# A nanobody against a Hydra von Willebrand factor A domain protein

A helical surface that mixes hydrophobic, polar and charged side chains poses a double problem: a binder must cover the greasy patches while replacing the hydrogen bonds that their polar neighbours made with water. The site studied here, on von Willebrand factor A domain-containing protein 3B-like from Hydra vulgaris, was such a surface, bordered by a loop.

Target sequence: RKLFGIIEGRSICIILDINPDDKQALAYFIKCLISLLKQQLVYVEKFNFIRAASEIITWQPHCVTVTPESVSNAVSWIMDLDLDVKNKSSTVLECLFYAINDTS

Starting nanobody: EVQLVESGGGVVQPGRSLRLSCAASGFPLFVYIIHWVRQAPGKGLEWIGEIILDGEKKYNPSLKSLVTISRDDSTNTLYLQMNSLRAEDTAIYYCARNQPRSPRGEIAYWGKGTLVTVSS

The predicted pose of the binder on its target:
Amino acid sequence: RKLFGIIEGRSICIILDINPDDKQALAYFIKCLISLLKQQLVYVEKFNFIRAASEIITWQPHCVTVTPESVSNAVSWIMDLDLDVKNKSSTVLECLFYAINDTS
Amino acid sequence: EVQLVESGGGVVQPGRSLRLSCAASGFPLFVYIIHWVRQAPGKGLEWIGEIILDGEKKYNPSLKSLVTISRDDSTNTLYLQMNSLRAEDTAIYYCARNQPRSPRGEIAYWGKGTLVTVSS
Repeated sequence: RKLFGIIEGRSICIILDINPDDKQALAYFIKCLISLLKQQLVYVEKFNFIRAASEIITWQPHCVTVTPESVSNAVSWIMDLDLDVKNKSSTVLECLFYAINDTS
Repeated sequence: EVQLVESGGGVVQPGRSLRLSCAASGFPLFVYIIHWVRQAPGKGLEWIGEIILDGEKKYNPSLKSLVTISRDDSTNTLYLQMNSLRAEDTAIYYCARNQPRSPRGEIAYWGKGTLVTVSS
């Protein structure tokens, strides 16, 4: 399981490199993620999530303002991930370029 | 299958209290934004409030003193406590779940609603 964060200025873009086996494993990951987000997002203004699948899958096209509502929507988006779609490590580099271009 | 089922509606006298329930299945409530919305006869939808991640709540300012939203994660059930009911609170009450791709919490799933009638 891998999470990558790119912080530029007051924005963070989080790259998901995960392949959970089932919805129960995903729910457990989400509980851990919630705790991490509460600690880390307090210092930024905007955020996004990107999944490194066979192609880039973004939660939003660009970083959005951190609010209790936007964080909840992002977390629920992760809960709704299609578990049949697999992450590819070769796509992580494309996610990094996307994130760098967006957080500028 | 995502499903929301409201219950607890009925006829109540003005000034009384009522608690509505929303039983959710197919998803864990705590991960999603869940709303209470109502529609009075002949009127549009009125947002009552929401409960989000970690149980944080937000209310329509005009209703804030009259309603309380709570969630029981062990039964996957949402509640709306309404106090000091008035005739204008007569409406169909819905619980609803967000669409995860929307940062503003657009609603994608609705229950069937439960009717509350406040009359003497």

All structures and binding effects were predicted by computation, and none was measured in a laboratory. Each mutant was made from the best design so far and compared with it. Numbering runs sequentially along each chain rather than following an antibody scheme, and every substitution is in the binder.

## The helical face and its neighbouring loop

The first mutant combined Y32→L and R104→L. In CDR1, Y32 had rested against target S76, M79 and D80, hydrogen-bonding to D80, while R104 in CDR3 had grazed target N73. The pair was predicted to bind worse, and no reliable complex emerged. Leucine lacks tyrosine's hydroxyl, a plausible cost, although the two substitutions were not separated.

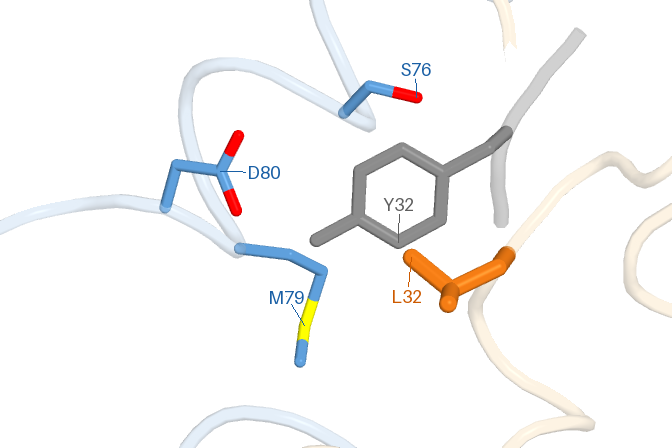
Y32→L beside target S76, M79 and D80, with the old side chain gray, the new one orange and target residues blue. Here and below, any dashes link polar atoms that lie close in one sampled model; the text follows the consensus of the predictions, so the two can differ.

P103→F replaced a CDR3 proline that lay against target Q60 and bonded through its backbone to target N73. This mutant came out behind in the prediction. Its placement was uncertain, but phenylalanine may have been too bulky, or may have relaxed a turn that proline held.

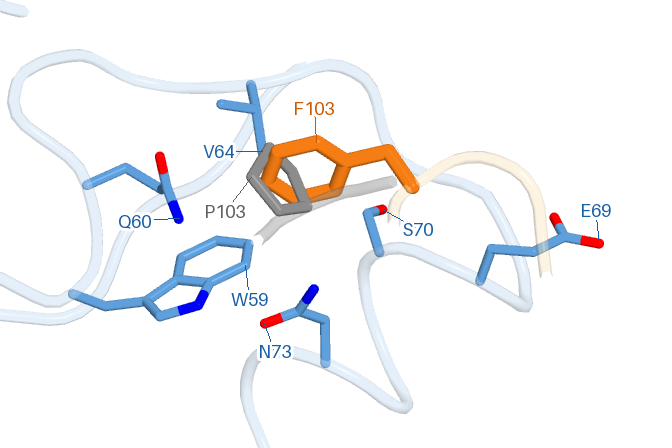
P103→F among target W59, Q60, V64 and N73.

In CDR2, I52→R was paired with E56→L. I52 had leaned on target P68, which E56 only brushed. Predicted binding was far worse, with no dependable geometry. A long, charged arginine probably made a poor partner for the nonpolar proline ring, though E56→L may have contributed.

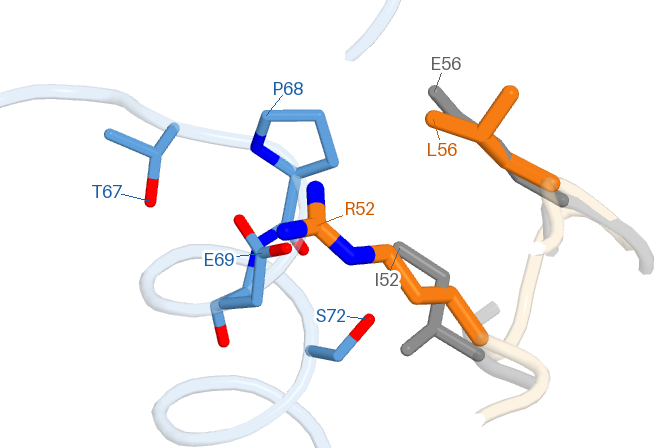
I52→R and E56→L laid onto the earlier pose, near target T67, P68, E69 and S72.

R101→G removed the side chain of a CDR3 residue that hydrogen-bonded to the backbone of target T58 and, through its own backbone, to target Q60. It was predicted to diminish binding. New contacts could not be assigned, but losing the T58 bond and loosening the loop were both reasonable explanations.

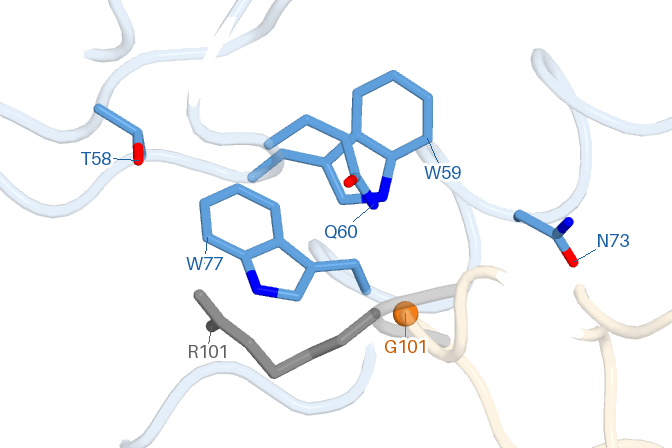
R101→G beside target T58, W59 and Q60.

## Around target S72 and N73

N98→F and G105→F put aromatic rings into CDR3. N98 had hydrogen-bonded to target N73 and S76, whereas G105 had scarcely reached N73. The mutant fell far behind in the prediction and could not be docked convincingly. Phenylalanine cannot replace an amide's hydrogen bonds, and either ring might have crowded the helix.

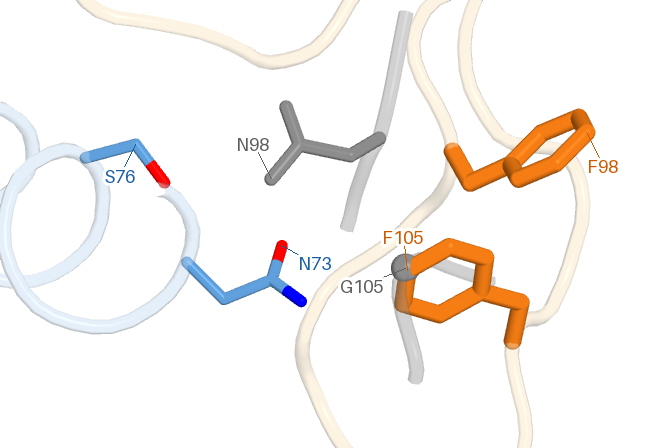
N98→F and G105→F superimposed on the earlier pose, with target N73 and S76.

L53→W came with G105→E, again at that peripheral glycine. L53 in CDR2 had nestled against target I34, S72 and V75, its backbone bonded to S72. The combination was predicted to bind worse. Without a trustworthy structure, overcrowding by tryptophan remained only one possible cause.

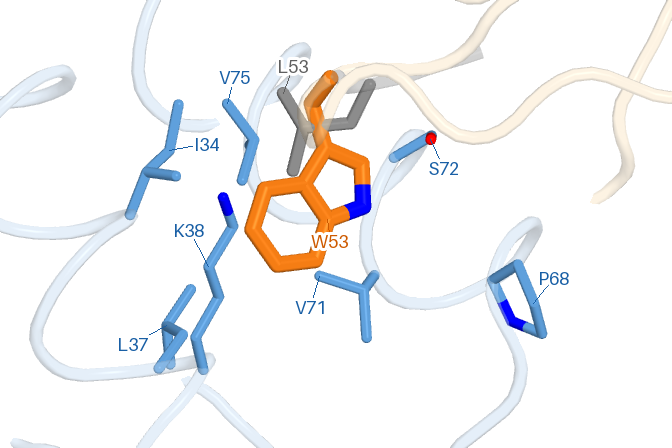
L53→W among target I34, K38, S72 and V75.

I33→K and S102→R added positive charge. I33 in CDR1 had contacted target E69 and S72, and the backbone of S102 in CDR3 had bonded to target N73. Together they were predicted to diminish binding greatly, leaving no settled orientation. Despite the acidic E69 nearby, partly burying a charge may have cost more than it returned. The starting nanobody remained the best design so far.

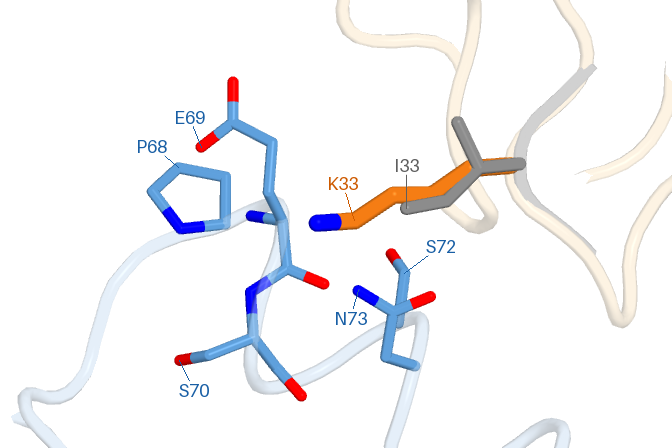
I33→K laid onto the earlier pose, near target E69, S72 and N73.

## The patch around target I34, V75 and M79

V31→A and Q99→N each shortened a side chain. V31 in CDR1 had touched target V75, S76 and M79, while Q99 in CDR3 had skimmed target N73. This mutant came out far ahead in the prediction, and both substitutions were carried forward. A31 kept the M79 contact and formed a backbone hydrogen bond to S76, while N99 stayed marginal. Binder F30 now reached target A27 and I30, and binder R101 met target W59, although binder L53 lost its bond to target S72. Alanine probably let CDR1 settle closer, but its share was not isolated.

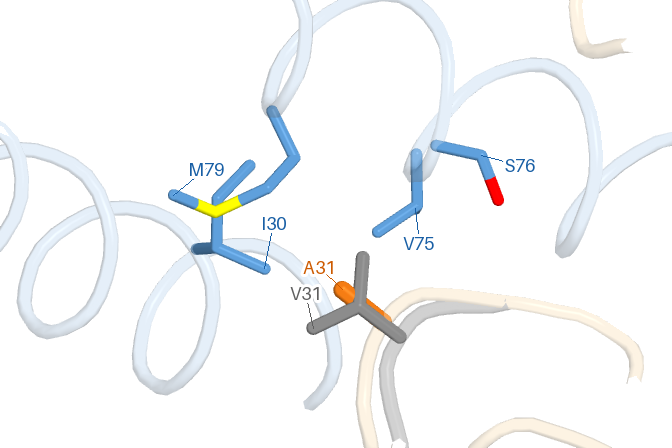
V31→A beside target I30, V75, S76 and M79.

L53→T alone changed the leucine lying against target I34, S72 and V75. It was predicted to boost binding and joined the best design so far. Threonine retained those contacts, restored the backbone bond to S72 and also bonded to it through its side chain. A compact residue bearing both methyl and hydroxyl groups apparently suited this partly polar patch.

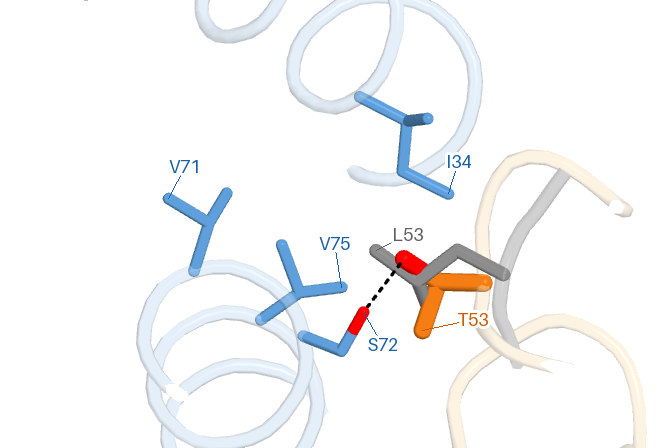
L53→T among target I34, V71, S72 and V75.

Y32→I and T53→N altered the residues hydrogen-bonded to target D80 and S72, respectively. The prediction put this mutant far behind, without a credible arrangement of the partners. Isoleucine could not supply tyrosine's bond, and asparagine lacked threonine's methyl group, so either might have mattered.

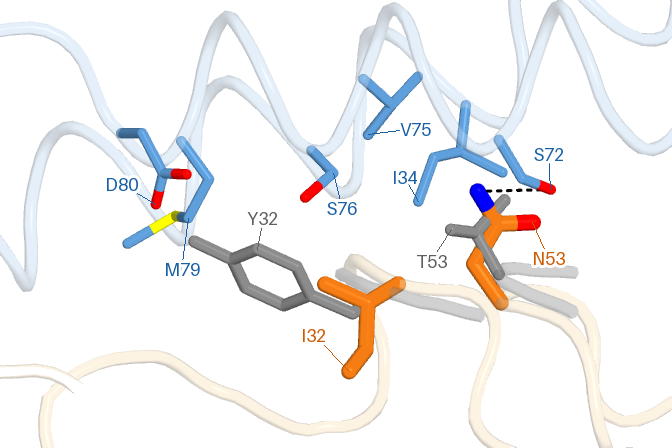
T53→N and Y32→I with target I34, S72, M79 and D80.

Y32→W enlarged the ring covering target S76, M79 and D80, while S102→L changed a residue whose backbone bonded to target N73. The mutant was predicted to bind far worse. L102 kept that bond, but W32 lost both the M79 contact and the hydrogen bond to D80. Binder F30 also withdrew from target A27, I30 and I34, suggesting that the larger ring had displaced CDR1.

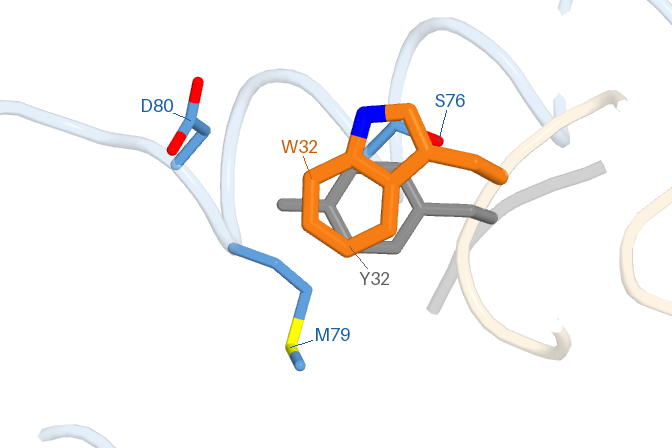
Y32→W beside target S76, M79 and D80.

I52→T and T53→Y changed neighbours that had touched target P68 and the I34, S72 and V75 patch, respectively. They were predicted to diminish binding sharply. T52 still met P68, while Y53 gained target P68 and V71 but gave up V75 and the side-chain bond to S72. Binder D54 lost its salt bridge to target K38, perhaps because the bulky tyrosine had shifted CDR2.

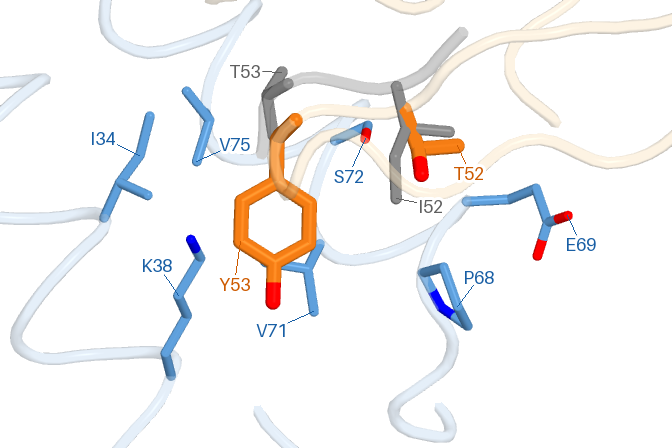
T53→Y and I52→T among target I34, K38, P68, V71 and S72.

F30→Y was combined with N99→H. F30 had lain across target A27, I30, K31 and I34, and N99 had hardly touched target N73. This pair came out far behind in the prediction, its binding mode unresolved. A hydroxyl may have been unwelcome on that largely nonpolar surface, or histidine may have disturbed CDR3.

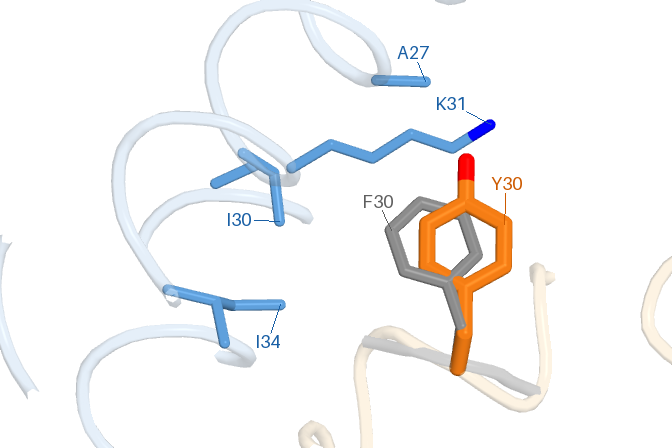
F30→Y superimposed on the earlier pose, with target A27, I30, K31 and I34.

## Where CDR3 meets helix and loop

S102→T and R104→E both lay near target N73, which S102 had bonded through its backbone and R104 had merely brushed. The mutant was predicted to bind better and became the best design so far. The backbone of E104 now bonded to N73, while T102 made only glancing contacts. Binder P100 gained contact with N73, and binder P103 formed a backbone-to-backbone bond with target S70. The benefit seemed to come from a reseated loop, since no new salt bridge appeared.

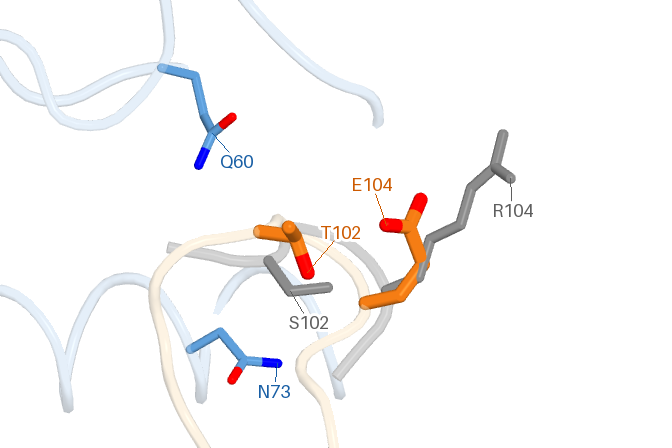
S102→T and R104→E beside target Q60 and N73.

K58→T and T102→A replaced a CDR2 lysine paired with target E69 and a threonine loosely touching target W59, Q60 and N73. The prediction came out about level, and neither was kept. The lysine's salt bridge vanished, as did that between binder R97 and target D80. New hydrogen bonds, from the A102 backbone to N73 and from binder E104 to target T67, may have compensated, although E104 also approached the like-charged E69.

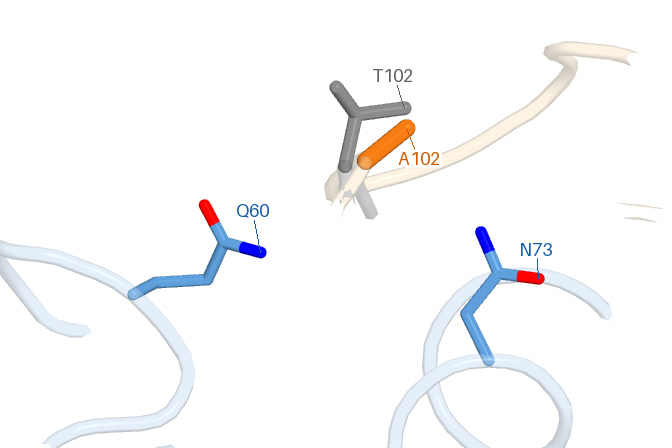
T102→A beside target Q60 and N73.

P100→L replaced a proline seated against target N73, S76 and W77, its backbone bonded to target W59. It was predicted to bind far worse. Leucine touched only target S76 and D80, while binder R97 lost its salt bridge and binder N98 its hydrogen bonds. Proline's compact, rigid ring had probably organised this stretch of CDR3.

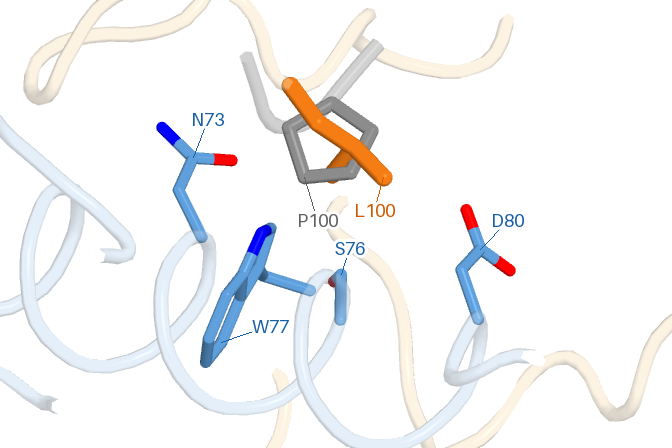
P100→L among target N73, S76, W77 and D80.

## The whole interface

The best design overall carried V31→A, L53→T, Q99→N, S102→T and R104→E. It was predicted to bind far better than the start, with a confidently modelled interface.

Final sequence: EVQLVESGGGVVQPGRSLRLSCAASGFPLFAYIIHWVRQAPGKGLEWIGEIITDGEKKYNPSLKSLVTISRDDSTNTLYLQMNSLRAEDTAIYYCARNNPRTPEGEIAYWGKGTLVTVSS

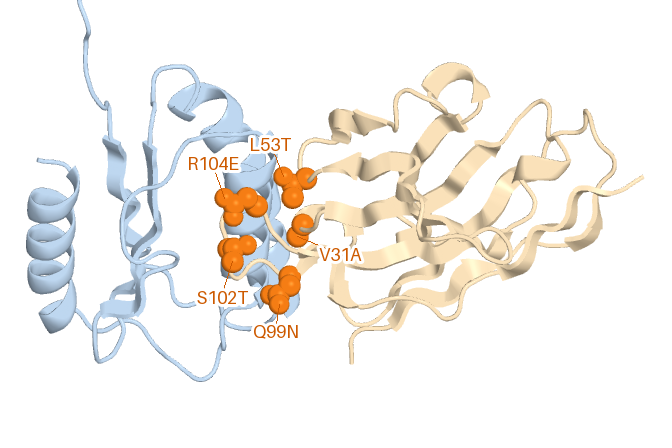
The final complex, with the target pale blue, the binder pale orange and side chains that differ from the start as orange spheres.

The predictions favored close fit over added bulk. In the binder's CDR1, that meant a small residue at 31, flanked by F30 on the nonpolar patch and Y32 bonded to target D80. In CDR2, they favored nonpolar I52 against target P68 and a compact threonine at 53 bonded to target S72. In CDR3, they favored the amide of N98, prolines at 100 and 103, and arginine at 101, with T102 and E104 preferred as a pair.

The predictions argued against replacing either proline with a larger hydrophobic residue. Large rings at binder positions 53 and 98, tryptophan at 32, tyrosine at 30 and positive charge at 33 or 52 also appeared best avoided, although each was tested only alongside another substitution.